Researcher: An arginine on a helix of our target, UPF0102 protein SAMN05216289_12260 from Pseudomonadota, meets aromatic, acidic and basic residues of the starting nanobody.

The target is: MRSTGALFEDIALAHAQRDGLQLIARNFNCRFGELDLVMRDRDVVVFLEVRYRRSQGFGGGLDSVSAAKRDRLSKAASLFLQANPALGRQPCRFDVMAIGGTPDSPSIDWRRNAFDTQ

The starting nanobody is: QVQLVESGGGLVQAGGSLRLSCAASGSVRGIQVMGWYRQAPGKERELVAAIMMETDLTYYADSVKGRFTISRDNAKNTVYLQMNSLKPEDTAVYYCAANLDSNKELYWGQGTQVTVSS

Computed backbone of the complex, before any changes:
Amino acid sequence: MRSTGALFEDIALAHAQRDGLQLIARNFNCRFGELDLVMRDRDVVVFLEVRYRRSQGFGGGLDSVSAAKRDRLSKAASLFLQANPALGRQPCRFDVMAIGGTPDSPSIDWRRNAFDTQ
Amino acid sequence: QVQLVESGGGLVQAGGSLRLSCAASGSVRGIQVMGWYRQAPGKERELVAAIMMETDLTYYADSVKGRFTISRDNAKNTVYLQMNSLKPEDTAVYYCAANLDSNKELYWGQGTQVTVSS
């Protein structure tokens, strides 16, 4: 059975594609970690981090990309852009998509420009 | 360890209905999301519908929205896919899938064939 992604990553990909984003790559692995989804929004390269929100946890899915994780994602993104020179001069951003919500308010919450790097 | 067993596939005329079932057994407490994928011959597997086990948030592919309904019973170890207004393009092997919180890999059933004749 081939599957390197999570089911909720497939949901996130489909959700982003409905908004017009195009898939560039998924599950890029390097020494700093993994980029979940790399998408294109017009001329912007979007690094989309996908989170599953556990029940009742405020901020767990939306607010919980730690400083250490942000640093690793920034470094992984830099390596991705180096490996794909045609993309390297385009602006980029980091988004977080939190899937699940709460039992009373199920949701997909997509925070564009969720954090800045360097 | 999780095992997934699908049932309910078969041959049906266009416009007809089928109900797929997927029973999960084993270490089912850790399942975060269950869903259905389908794969037609020569095509990539695609996500059809999913349900989040804690929140009951549902997801549907655009091609099945309004025709298919994912649900689960009160025991929460079985999910169903009610497929109405079936079309020949719905013909595929349908696979049940589940993600656990302990890893990113999907667990898969063996698949059930759905054939829709025109």

How do they fit together?

Modeller: Numbering each chain sequentially, without an antibody scheme, that arginine is R18, beside binder Y59, Y60, D62 and K65. Along the helix, target L7 touches binder V33, Y37, L47, N99 and L106. All structures and binding outcomes here are computer predictions, based on a model's assessment of the interface rather than on measurement. Each trial mutates the parent, the best design so far.

Researcher: What does G35V+E54F do? In CDR1, G35 grazes target L7; in CDR2, E54 hydrogen-bonds to the backbone of target S55.

Modeller: It ranks lower, with no reliable pose. Crowding at 35 or a lost hydrogen bond at 54 could be responsible.

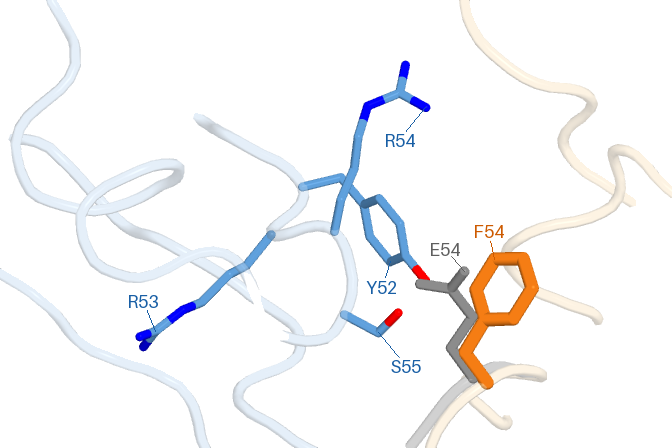
E54F overlaid on the parent's pose near target Y52, R54 and S55, with the old side chain gray, the new orange and target residues blue. Here and below, any dashes link polar atoms that lie close in one sampled model; some don't hold up in repeat predictions, and the text doesn't count them.

Researcher: And Q32E+L57F+K104R? Q32 rests on target Y52, L57 on target G100, P106 and S107, and CDR3's K104 pairs with target D36.

Modeller: This scores above the start and becomes the parent. E32 adds salt bridges to target R2 and R54. F57 extends to target I11, I99 and I108, a hydrophobic patch suited to its ring. R104 pairs with target E9 and E34 and hydrogen-bonds to the backbone of T4 and A6. Any of these mutations could contribute.

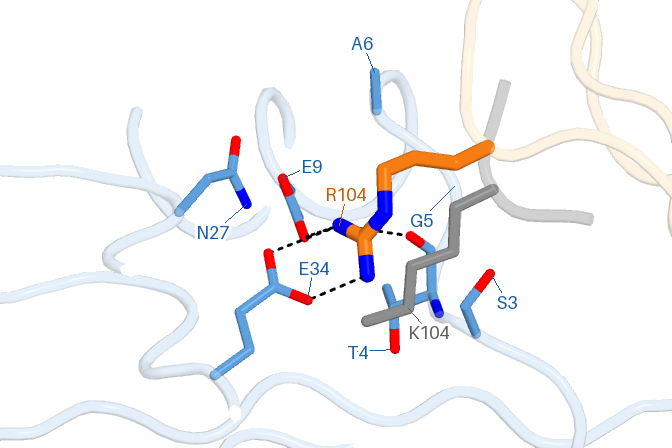
K104R with target T4, A6, E9 and E34.

Researcher: What about F57V+R104S+L106M? F57 and R104 hold those contacts, while L106 lies against target A6 and L7.

Modeller: It ranks far lower. V57 reaches only target loop residues T102, P103 and P106, S104 loses the salt bridges and hydrogen bonds, and M106 keeps leucine's partners. The shortened side chains are the likelier causes.

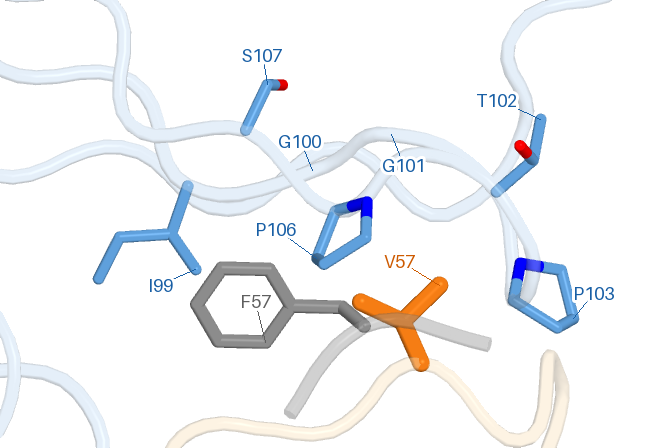
F57V with target I99, T102, P103 and P106.

Researcher: Y59L alone? This CDR2 tyrosine lies across target I11, A14 and R18, hydrogen-bonding to the arginine.

Modeller: That is expected to reduce affinity sharply, and no dependable pose emerges. Leucine is hydrophobic too, but probably cannot replace the ring and hydroxyl.

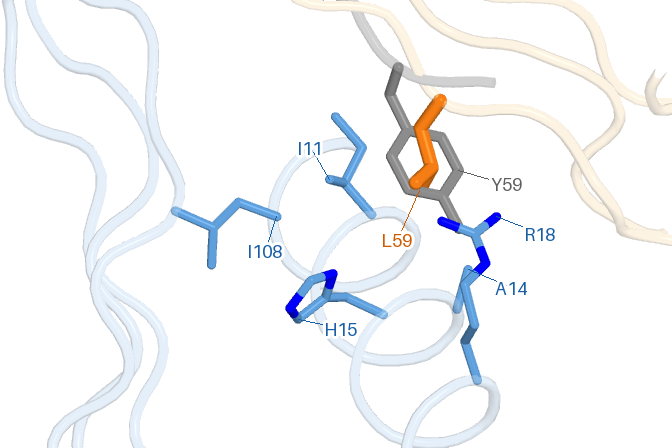
Y59L with target I11, A14 and R18.

Researcher: How does E32V+T55I+F57L fare? E32 contacts target R2, F8, Y52 and R54, T55 touches target S55, and F57 covers the hydrophobic patch.

Modeller: Far below the parent. V32 still touches target F8 and Y52 but loses its polar bonds, I55 shifts to target G100 and P106, and L57 retains only P106. Thinner packing at 57 is a plausible cause, though not isolated.

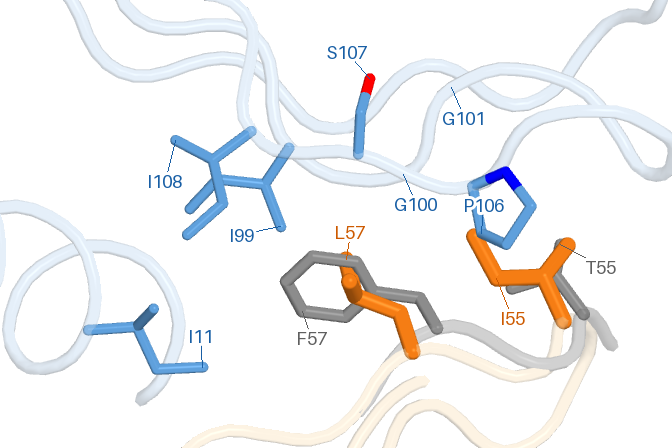
F57L+T55I with target I99, G100, P106 and I108.

Researcher: E54D? In this parent, E54 bonds to target S55 through its own backbone.

Modeller: The ranking is about level, so the parent stays. D54 only brushes target R54 and S55, suggesting that the bond matters little.

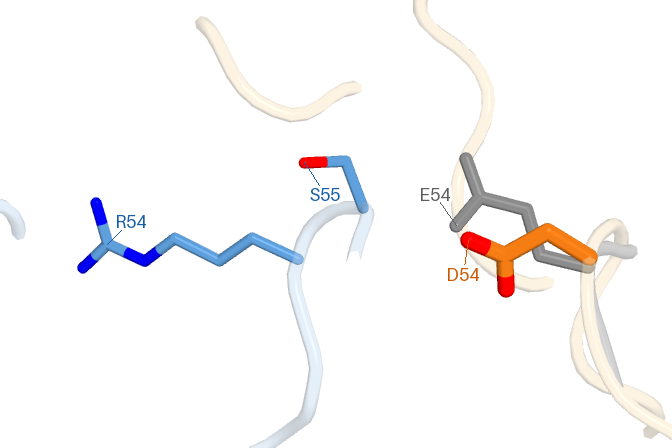
E54D with target R54 and S55.

Researcher: Take E32I+D56T+L106F. E32 has its salt bridges, D56 skims target P106, and L106 touches target A6 and L7.

Modeller: It scores about the same and is not kept. I32 retains packing without the salt bridges, T56 stays peripheral, and F106 adds packing and a backbone hydrogen bond with target S3. Either those bridges are dispensable or gains offset their loss.

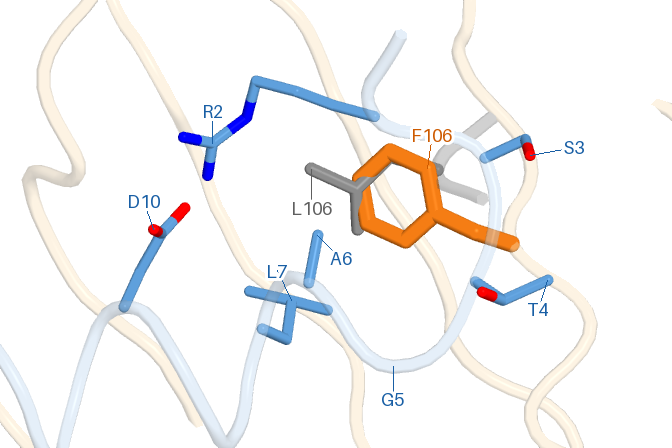
L106F with target S3, A6 and L7.

Researcher: What of E32W+A50L? E32 sits against target F8 and Y52, and A50 against target I11.

Modeller: The pair ranks far lower and cannot be placed with confidence. Both side chains grow, so crowding at either site is possible.

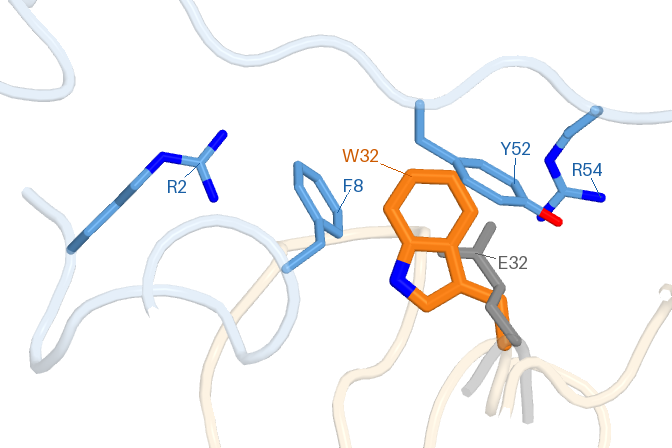
E32W with target R2, F8, Y52 and R54.

Researcher: And E32F+N99M+R104Y? E32 and R104 make salt bridges, while CDR3's N99 hydrogen-bonds to the backbone of target A6 and L7.

Modeller: Predicted affinity falls steeply. There is no trustworthy pose, but these replacements would presumably give up much of that polar network.

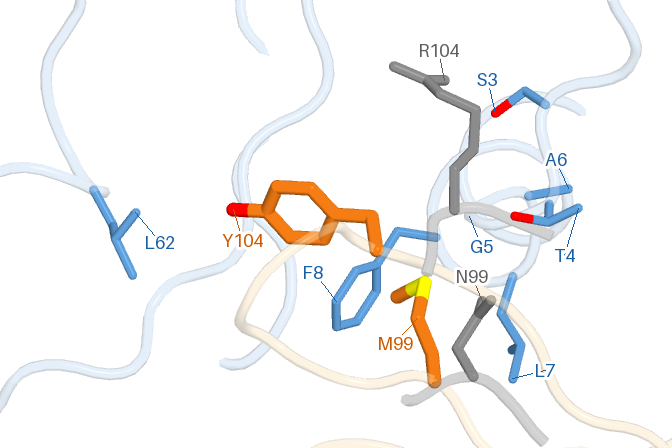
R104Y+N99M with target T4, G5, A6 and L7.

Researcher: N99E by itself? Besides those backbone bonds, N99 touches target G5.

Modeller: It scores far below the parent. E99 still hydrogen-bonds to the target backbone, now at L7 and F8, while binder R104 loses target E34 and binder A50 loses target I11. A longer, charged side chain may be costly to bury here and may displace its neighbours.

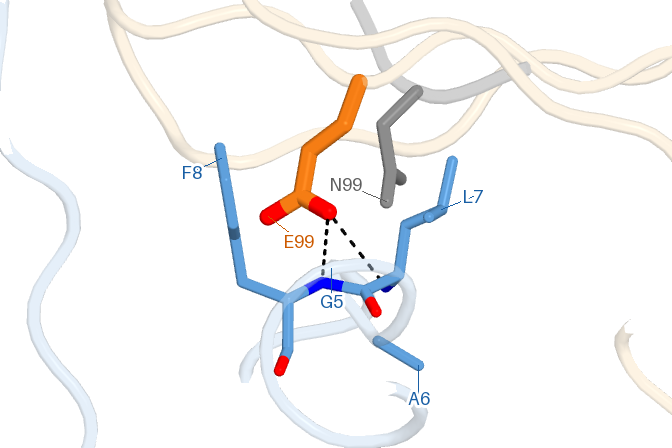
N99E with target G5, A6, L7 and F8.

Researcher: What happens with Y59V+A97H+D101E? Y59 lies on the target helix, A97 grazes target L7, and D101 pairs with target R54.

Modeller: A large drop in rank, without a reliable pose. Removing the tyrosine might suffice, given Y59L, but the other mutations could add to it.

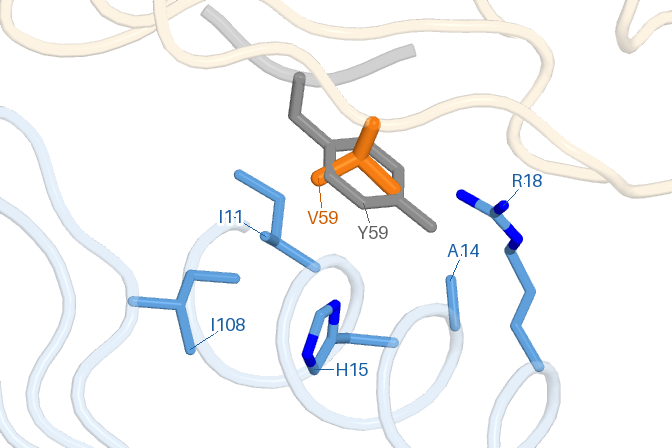
Y59V with target I11, A14 and R18.

Researcher: V33A+E54K+F57A? V33 touches target L7 and F8, E54 bonds to target S55, and F57 spans the hydrophobic patch.

Modeller: This ranks lower. A33 keeps its partners, K54 hardly reaches the target, and A57 holds only target P106. Lost ring packing again fits, though the contacts don't explain why the drop is milder than in the trials with valine or leucine at 57.

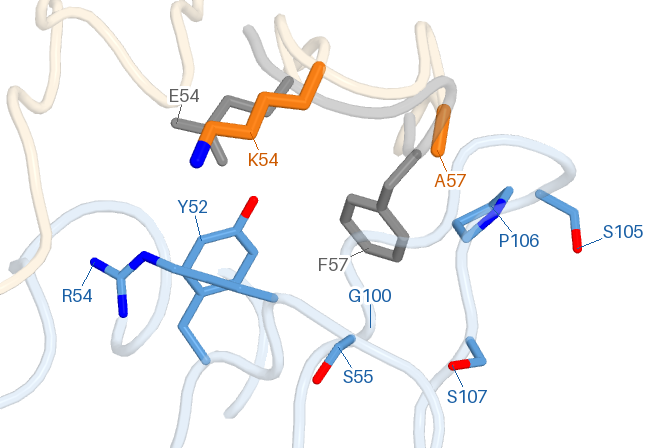
F57A+E54K with target Y52, R54, G100 and P106.

Researcher: How about G35L+N99D? G35 is barely in contact with target L7, whose backbone bonds to binder N99.

Modeller: It is expected to reduce affinity greatly, and its placement is uncertain. Bulk at 35 or charge at 99 could be responsible; both echo earlier trials.

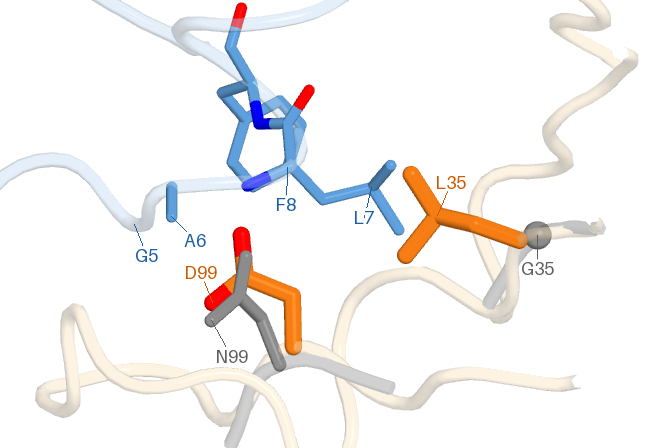
N99D+G35L overlaid on the parent's pose near target G5, A6, L7 and F8.

Researcher: And N103E+L106I? N103 has no steady partner, and L106 rests on target A6 and L7.

Modeller: This ranks higher and becomes the parent. E103 skims target G5, and I106 keeps the same partners. Elsewhere, binder M52, T55 and R104 gain target I99, P103 and N27 respectively, while binder F57 loses target I11. The local contacts don't explain the gain; the interface may settle differently.

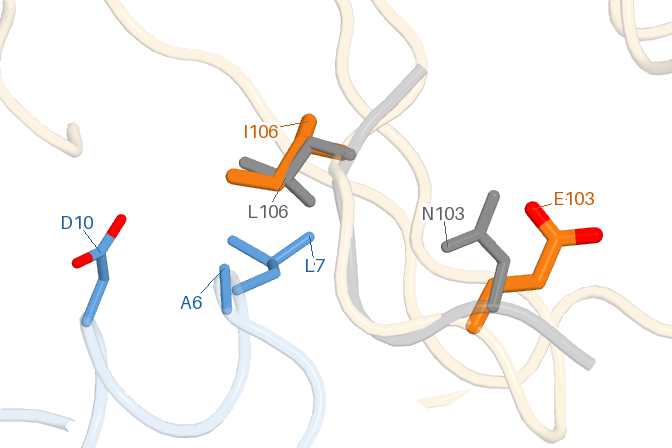
L106I+N103E with target A6, L7 and D10.

Researcher: Y59T on this parent? The tyrosine still meets target I11, A14 and R18.

Modeller: It scores far below, with no convincing pose. Threonine offers a hydroxyl but, like leucine and valine, probably lacks the reach and flat surface needed here.

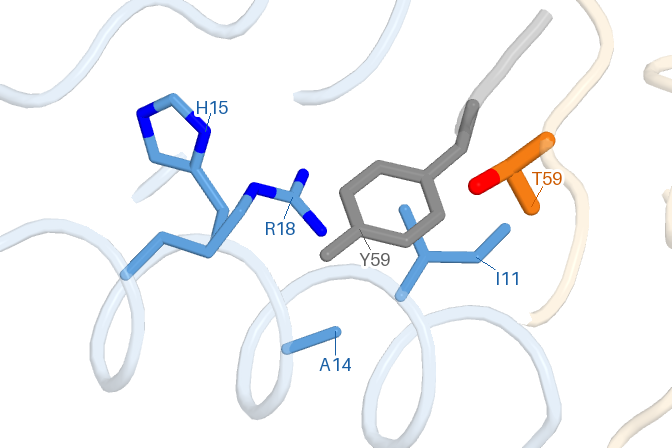
Y59T with target I11, A14, H15 and R18.

Researcher: What does M52V do? This CDR2 methionine touches target F8, I99 and G100.

Modeller: It is expected to enhance affinity and is carried forward. V52 sits against target Y52 and G100, binder E54 gains a hydrogen bond to that tyrosine, and binder T55 reaches target G101. A compact, less flexible side chain may help CDR2 seat itself.

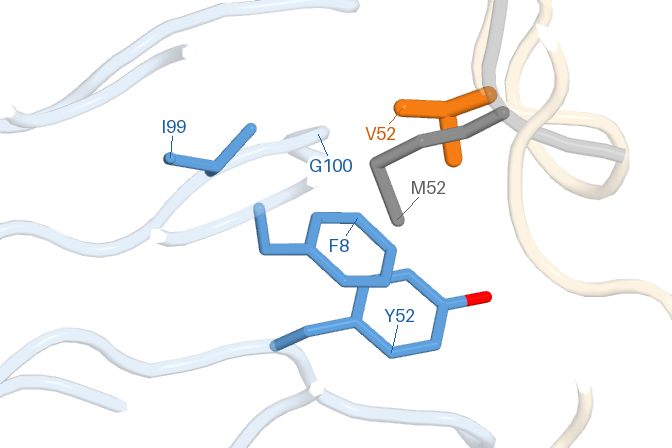
M52V with target F8, Y52, I99 and G100.

Researcher: Which design is best overall?

Modeller: The one carrying Q32E+M52V+L57F+N103E+K104R+L106I, which ranks far higher than the start and has a confidently predicted interface.

Its sequence is: QVQLVESGGGLVQAGGSLRLSCAASGSVRGIEVMGWYRQAPGKERELVAAIVMETDFTYYADSVKGRFTISRDNAKNTVYLQMNSLKPEDTAVYYCAANLDSEREIYWGQGTQVTVSS

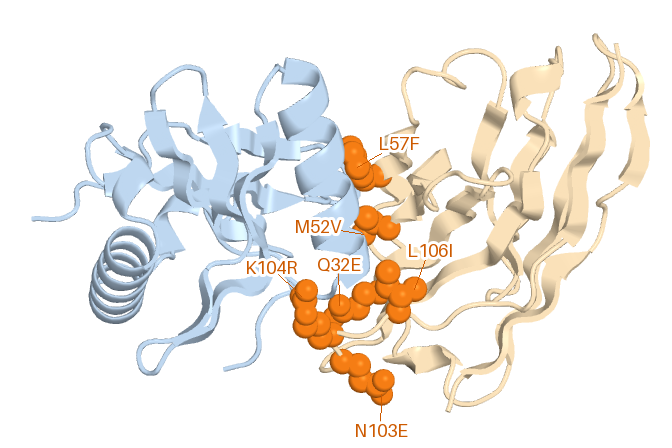
The final complex, with the target pale blue, the binder pale orange and side chains differing from the start as orange spheres.

Researcher: What does this target want from a binder?

Modeller: Single mutations give the clearest evidence. The predictions favor tyrosine at binder position 59, against target I11, A14 and R18; neutral asparagine at 99, bonding to the target backbone at A6 and L7; and compact valine at 52.

From combined mutations, they also favor phenylalanine at 57 over target I99, P106 and I108, arginine at 104 near target E9, and a hydrophobic residue such as isoleucine at 106. Position 32 packs against target F8 and Y52, but its salt bridges are absent from the final model. Framework Y37 and D62 bond to target D10 and R18 respectively, though neither is varied.

The predictions argue against smaller residues at 59 and negative charge at 99 and, less certainly, against shrinking 57, removing the charge at 104, or adding bulk at 35 and 50.